# Reading a minibinder's interface with a Penicillium NAD(P)-binding protein

Our target is an NAD(P)-binding domain-containing protein from Penicillium, or possibly one domain of it: MASLSSPLRVVLCGRTTAIGKPVAEALLPDYEVIHFIQTNEAVLAELPHLLAGRDPQAANANDVGSHDYSHPARAVIFGRGYELEDIEKFRKAAAGSAADPVAWIVGDPAKKIDMSGPPPGPGYARVAADLARTKLEEWKASGAEKDEVYMY

Our starting design is a minibinder of 83 residues: GLYVDEDKMTYEEIFDELQKYLKAEKDPKKIIKGFKKLIEKSPRLQEIVMYVFDTAGPKHSPVALELDKFLAEVDAKRAAAAQ

Every structure and binding outcome here is a computed prediction, and nothing has been measured in an experiment.

Let's get our bearings. Binder helix 3 lies against target T16, A18, I19, G81, M115 and Y124, with helix 1 also touching target M115. A binder loop then passes target N40 and leads into helix 4, which meets target T16, T17 and Q38. I'll compare each mutant with the best design so far, which I call the parent sequence.

## Helices 4 and 1, on either side of the site

The D68E variant probably binds less strongly than the parent sequence, according to the prediction. On binder helix 4, D68 hydrogen-bonds to target Q38 and to the side chain and backbone of target T17. Glutamate keeps the T17 bonds and reaches the target's A18 backbone, but Q38 loses both its bond and its contact with binder L65. The charge is unchanged, so I suspect the placement of the polar group matters.

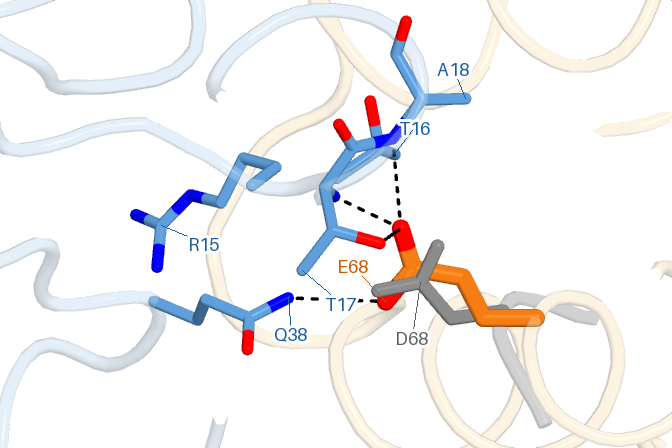
D68E beside target T16, T17, A18 and Q38, with the old side chain in gray, the new one in orange and target residues in blue. These views use one predicted model apiece and draw its polar contacts as dashes; the description keeps to bonds found in a majority of the models.

Here we examine E12D/D16K/A64L. Predicted binding is essentially unaffected, so the parent sequence stays. On helix 1, E12 only grazes target M115, whereas D12 rests against it and makes a backbone hydrogen bond. Meanwhile, binder Y11 trades target M115 for P118. Binder position 16 has no lasting contact either way, and position 64 on helix 4 still just brushes target R15.

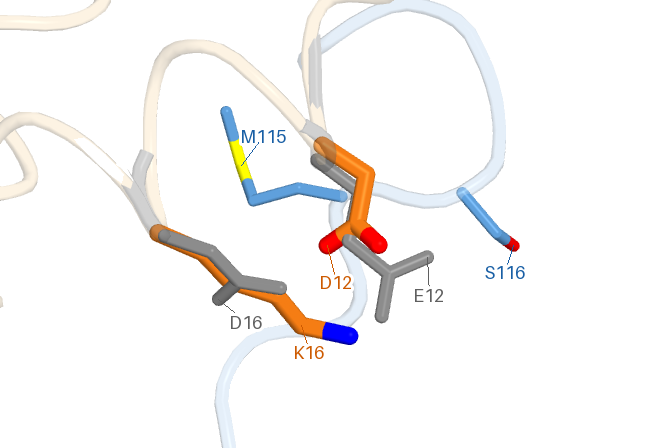
E12D and D16K with target M115 and S116, the old binder overlaid on the new pose.

The D68A variant is predicted to be a far weaker binder than the parent sequence. Alanine's methyl group cannot replace aspartate's hydrogen bonds to target T17 and Q38. That is a plausible cause, but the mutant cannot be placed reliably on the target, so I have no new contacts to describe.

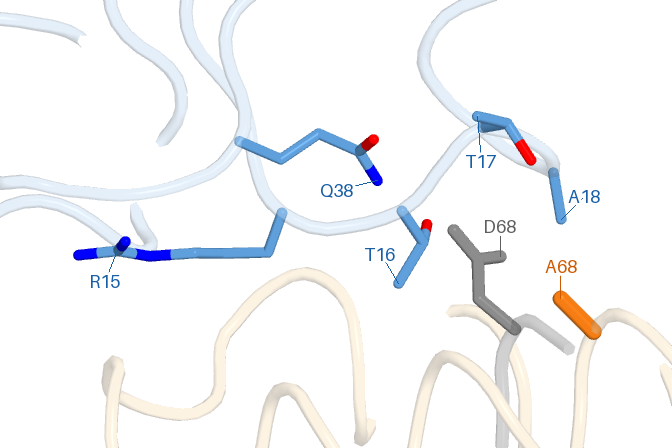
D68A with target T16, T17, A18 and Q38.

My guess, from the prediction, is that S61E strengthens binding. On helix 4, serine hardly reaches target R15, Q38 and T39. Glutamate lies against target R15 and T39, forms a salt bridge with that arginine, and hydrogen-bonds to the target's N40 backbone. It seems to reach polar partners that serine is too short to use. This mutant becomes the parent sequence.

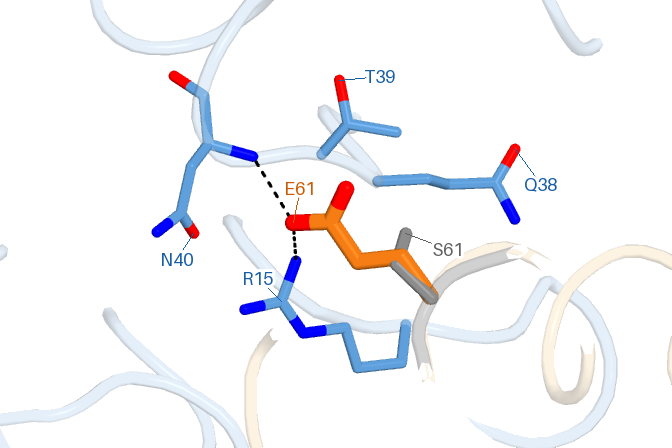
S61E beside target R15, Q38, T39 and N40.

If you make Y51L/E61Q/A64Q, predicted binding stays about where it is. On helix 3, L51 keeps tyrosine's contacts with target M115 and Y124 but exchanges I19 for I113. Binder Q61 replaces the salt bridge with hydrogen bonds to target R15 and E41, and binder Q64 settles against the same arginine. Binder D54 also changes partners, from target G81 and Y124 to T16. Gains and losses may cancel, and we keep none of these mutations.

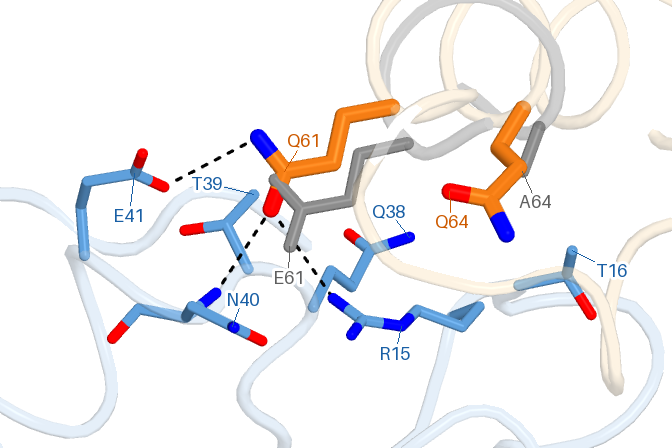
E61Q and A64Q beside target R15, T39, N40 and E41.

The E61G variant is expected to bind less strongly than the parent sequence. With no side chain, position 61 loses its hold on target R15, T39 and N40, and across the site, binder E12 and F15 slip off target M115. The missing polar contacts are the likely cause, though glycine may also loosen helix 4.

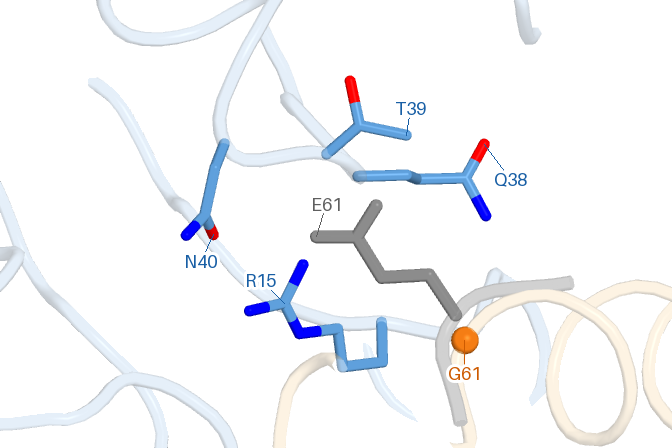
E61G with target R15, Q38, T39 and N40.

## Helix 1 and target M115

Now we examine E12S. Computed binding is about the same. In the current parent sequence, E12 forms a salt bridge with target K112 and leans on M115, while serine manages only a glancing contact with that methionine. Apparently this salt bridge is worth little, as is common when water competes for the charges.

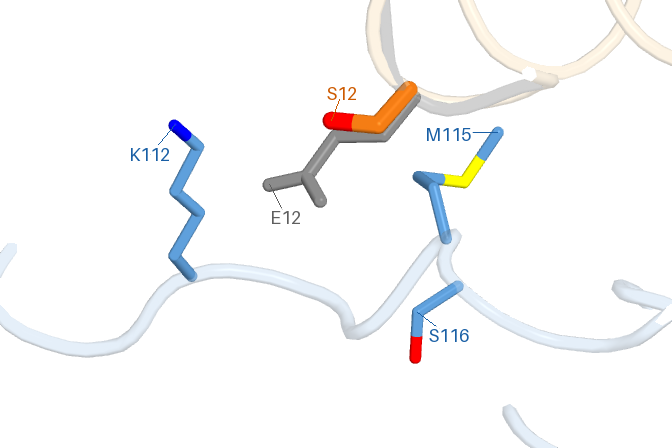
E12S beside target K112, M115 and S116.

The E12L/F15Q/A56M variant is modelled as a weaker binder than the parent sequence. L12 gives up glutamate's contacts, and Q15 only skims target M115, where phenylalanine sits firmly. In the binder's loop, M56 makes little contact, much like alanine. I suspect the loss of an aromatic ring against a nonpolar methionine, but no mutant tests F15Q alone.

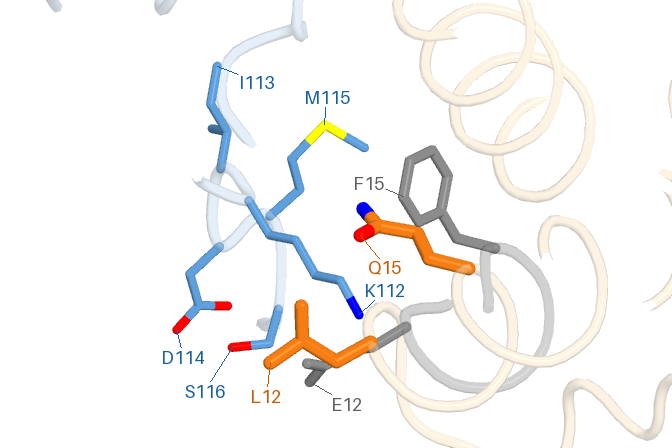
E12L and F15Q alongside target K112 through S116.

## Helix 3 and the loop that follows

Going by the prediction, my guess is that F53Y weakens binding. On helix 3, F53 lightly touches target R15, whereas tyrosine presses against target T16. A hydroxyl can be costly to bury without a partner, but the contacts themselves don't explain this result.

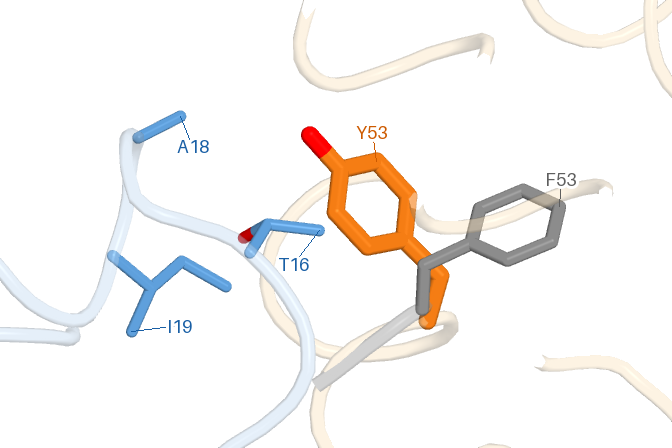
F53Y beside target T16, A18 and I19.

If you make P58N, predicted binding goes down. In the parent sequence, this loop proline rests on target E83. Asparagine keeps that contact and adds hydrogen bonds to target R15, N40 and D86, while binder F15 loses target M115. Why don't the new bonds help? Proline restricts the backbone, and holding the loop in shape may be worth more.

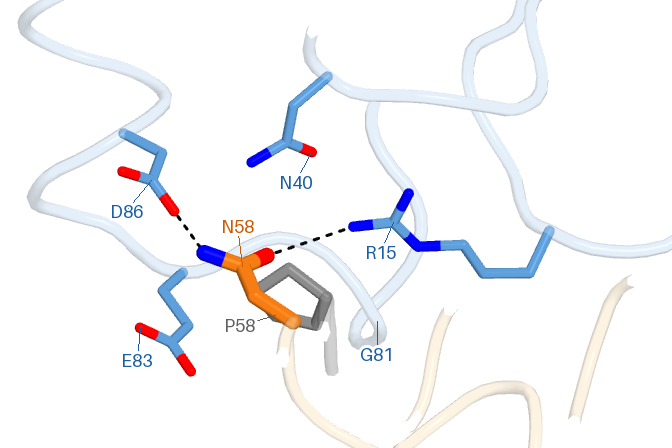
P58N among target R15, N40, E83 and D86.

The Y51I variant probably binds more strongly, the prediction tells us. On helix 3, tyrosine contacts target I19, M115 and Y124. Isoleucine keeps M115 and Y124, while binder M50 gains target T16 and binder E12 gains target S116. A compact, branched side chain may let the helix settle better on this nonpolar patch. Leucine brings no net gain in the earlier mutant, but its companion mutations cloud that comparison. Y51I joins S61E in the parent sequence.

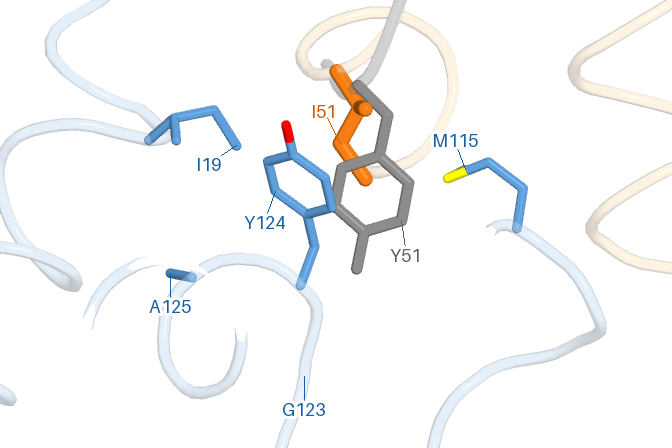
Y51I beside target I19, M115 and Y124.

## Back to the flanking helices

Here we examine D68Y. Predicted binding is greatly diminished. Aspartate's hydrogen bonds to target T17, A18 and Q38 disappear, leaving tyrosine lying against A18. The binder shifts on the target, and its M50 comes away from target T16 and A18. The ring is presumably too bulky for this polar niche.

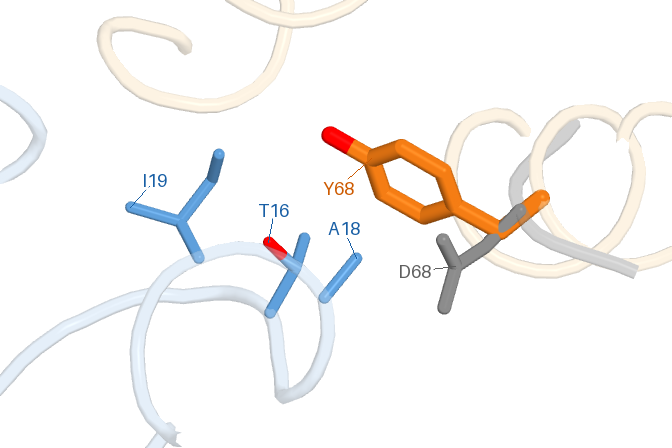
D68Y with target T16, A18 and I19, the old binder overlaid on the new pose.

The E12F variant is much like the parent sequence in predicted binding. Glutamate on helix 1 touches target M115 and S116, and phenylalanine touches only M115. A ring can suit a methionine, but extra nonpolar surface here seems to buy nothing.

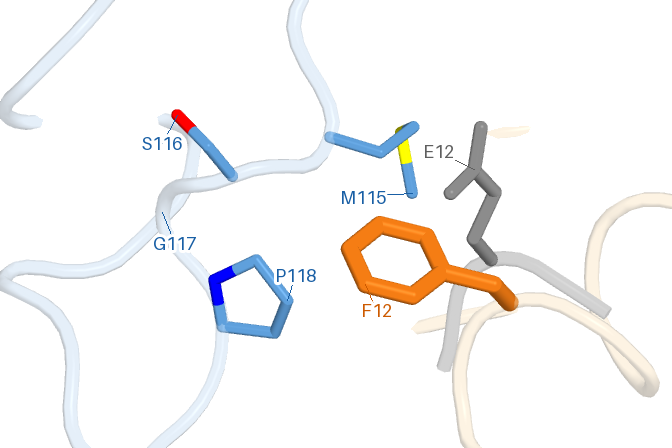
E12F beside target M115, S116, G117 and P118.

My reading of the prediction is that E61D leaves binding about unchanged. The shorter acid on helix 4 keeps the salt bridge to target R15, although it loses T39 and N40 and sits near the like charge of target E41. Engaging the arginine may be the main job of this position.

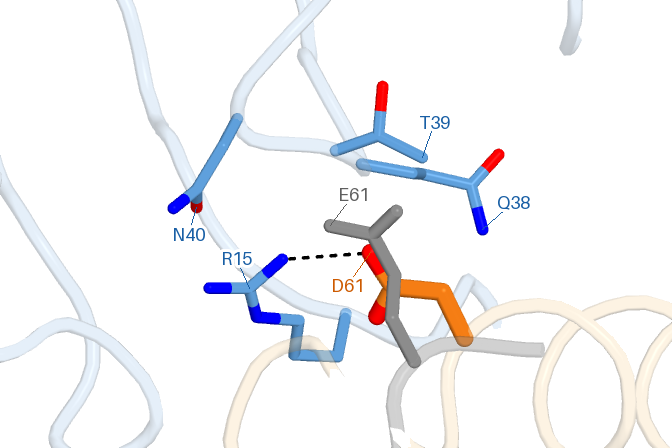
E61D beside target R15, Q38, T39 and N40.

If you make E12K, computed binding stays put. Lysine lies against target M115 and S116 just as glutamate does, and binder E47 picks up target G121. Since even a charge reversal is tolerated, I infer that charge matters little at this spot on helix 1.

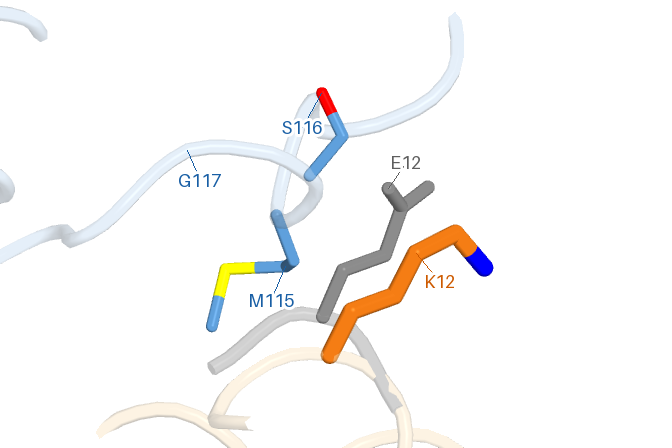
E12K beside target M115, S116 and G117.

The E61Q variant is expected to bind about as strongly as the parent sequence. Glutamine keeps the contacts with target R15, T39 and the N40 backbone, and hydrogen bonds to target R15 and E41 stand in for the salt bridge. So a neutral polar group appears to serve as well as an acid. The parent sequence retains E61.

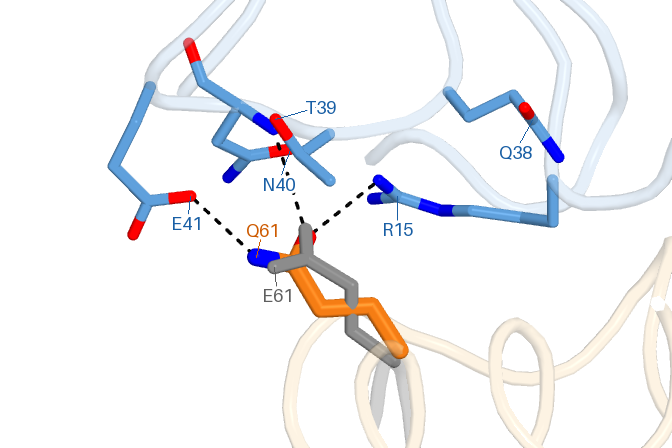
E61Q beside target R15, T39, N40 and E41.

## The loop and the helices around it

Now we examine G57Y. Modelled binding falls sharply. This loop glycine only brushes target R15 and G81. Tyrosine makes no more than a faint contact with G81, and binder E61 no longer lies against target R15. The loop may need glycine's small size or unusual backbone angles, though the contacts alone don't account for so large a drop.

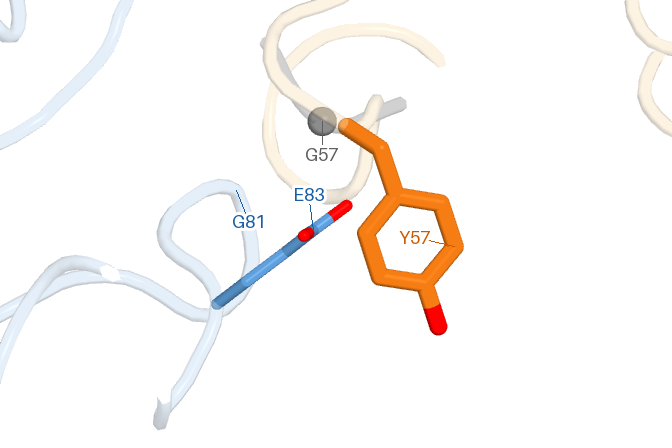
G57Y beside target G81 and E83.

The Y11D/E12Q/D68Q variant is predicted to be a stronger binder than the parent sequence, and we carry it forward. On helix 1, D11 largely gives up tyrosine's contact with target M115. Binder Q12 stays against that methionine, loses target S116, and adds hydrogen bonds to the target backbone at I113 and M115. Nearby, binder F15 gains target I113, and binder I48 gains target M115.

On helix 4, Q68 lets go of target T16 and A18 but keeps the hydrogen bonds to T17 and Q38. Recall that glutamate, of similar length, loses the Q38 bond. A closer fit around target M115 could explain the gain, but these mutations arrive together, so none can claim the credit.

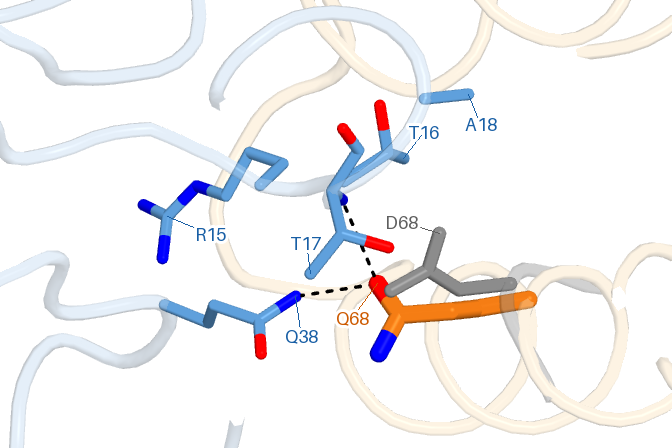
D68Q beside target T16, T17, A18 and Q38.

## The interface as a whole

The best design in the series carries Y11D/E12Q/Y51I/S61E/D68Q. It is predicted to bind far better than the start, with a confidently modelled interface.

Here is its sequence: GLYVDEDKMTDQEIFDELQKYLKAEKDPKKIIKGFKKLIEKSPRLQEIVMIVFDTAGPKHEPVALELQKFLAEVDAKRAAAAQ

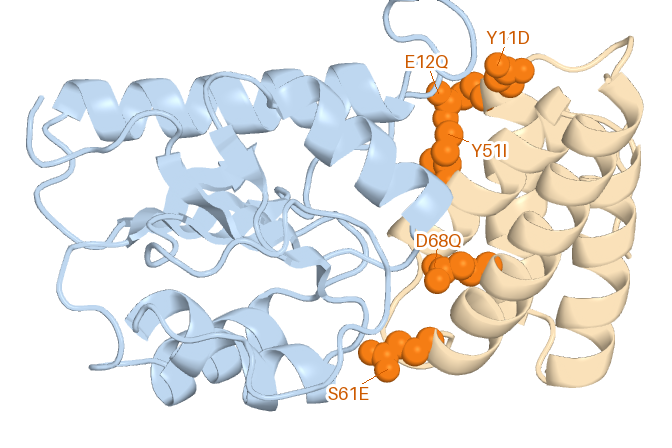
The whole final complex, with the target in pale blue, the binder in pale orange and the side chains that differ from the start as orange spheres.

So what does this target want? On its nonpolar patch, the predictions favor isoleucine over tyrosine at binder position 51, against target I19, M115 and Y124. Binder F15, I48, M50 and T55 extend that packing, and binder D54 hydrogen-bonds to the target backbone at R15 and G81, although none of these is tested alone.

On helix 4, the predictions favor well-placed polar groups. Position 61 does best with a side chain that engages target R15, whether glutamate, aspartate or glutamine, and worse with serine or glycine. Position 68 appears to need hydrogen bonds to both target T17 and Q38, from aspartate or, alongside Y11D/E12Q, from glutamine. Glutamate fares worse there, and alanine and tyrosine far worse.

Binder position 12 accepts many kinds of side chain. By contrast, the predictions favor keeping binder F53, G57 and P58, and avoiding tyrosine at 53 or 57 and asparagine at 58, even where the replacement offers new contacts.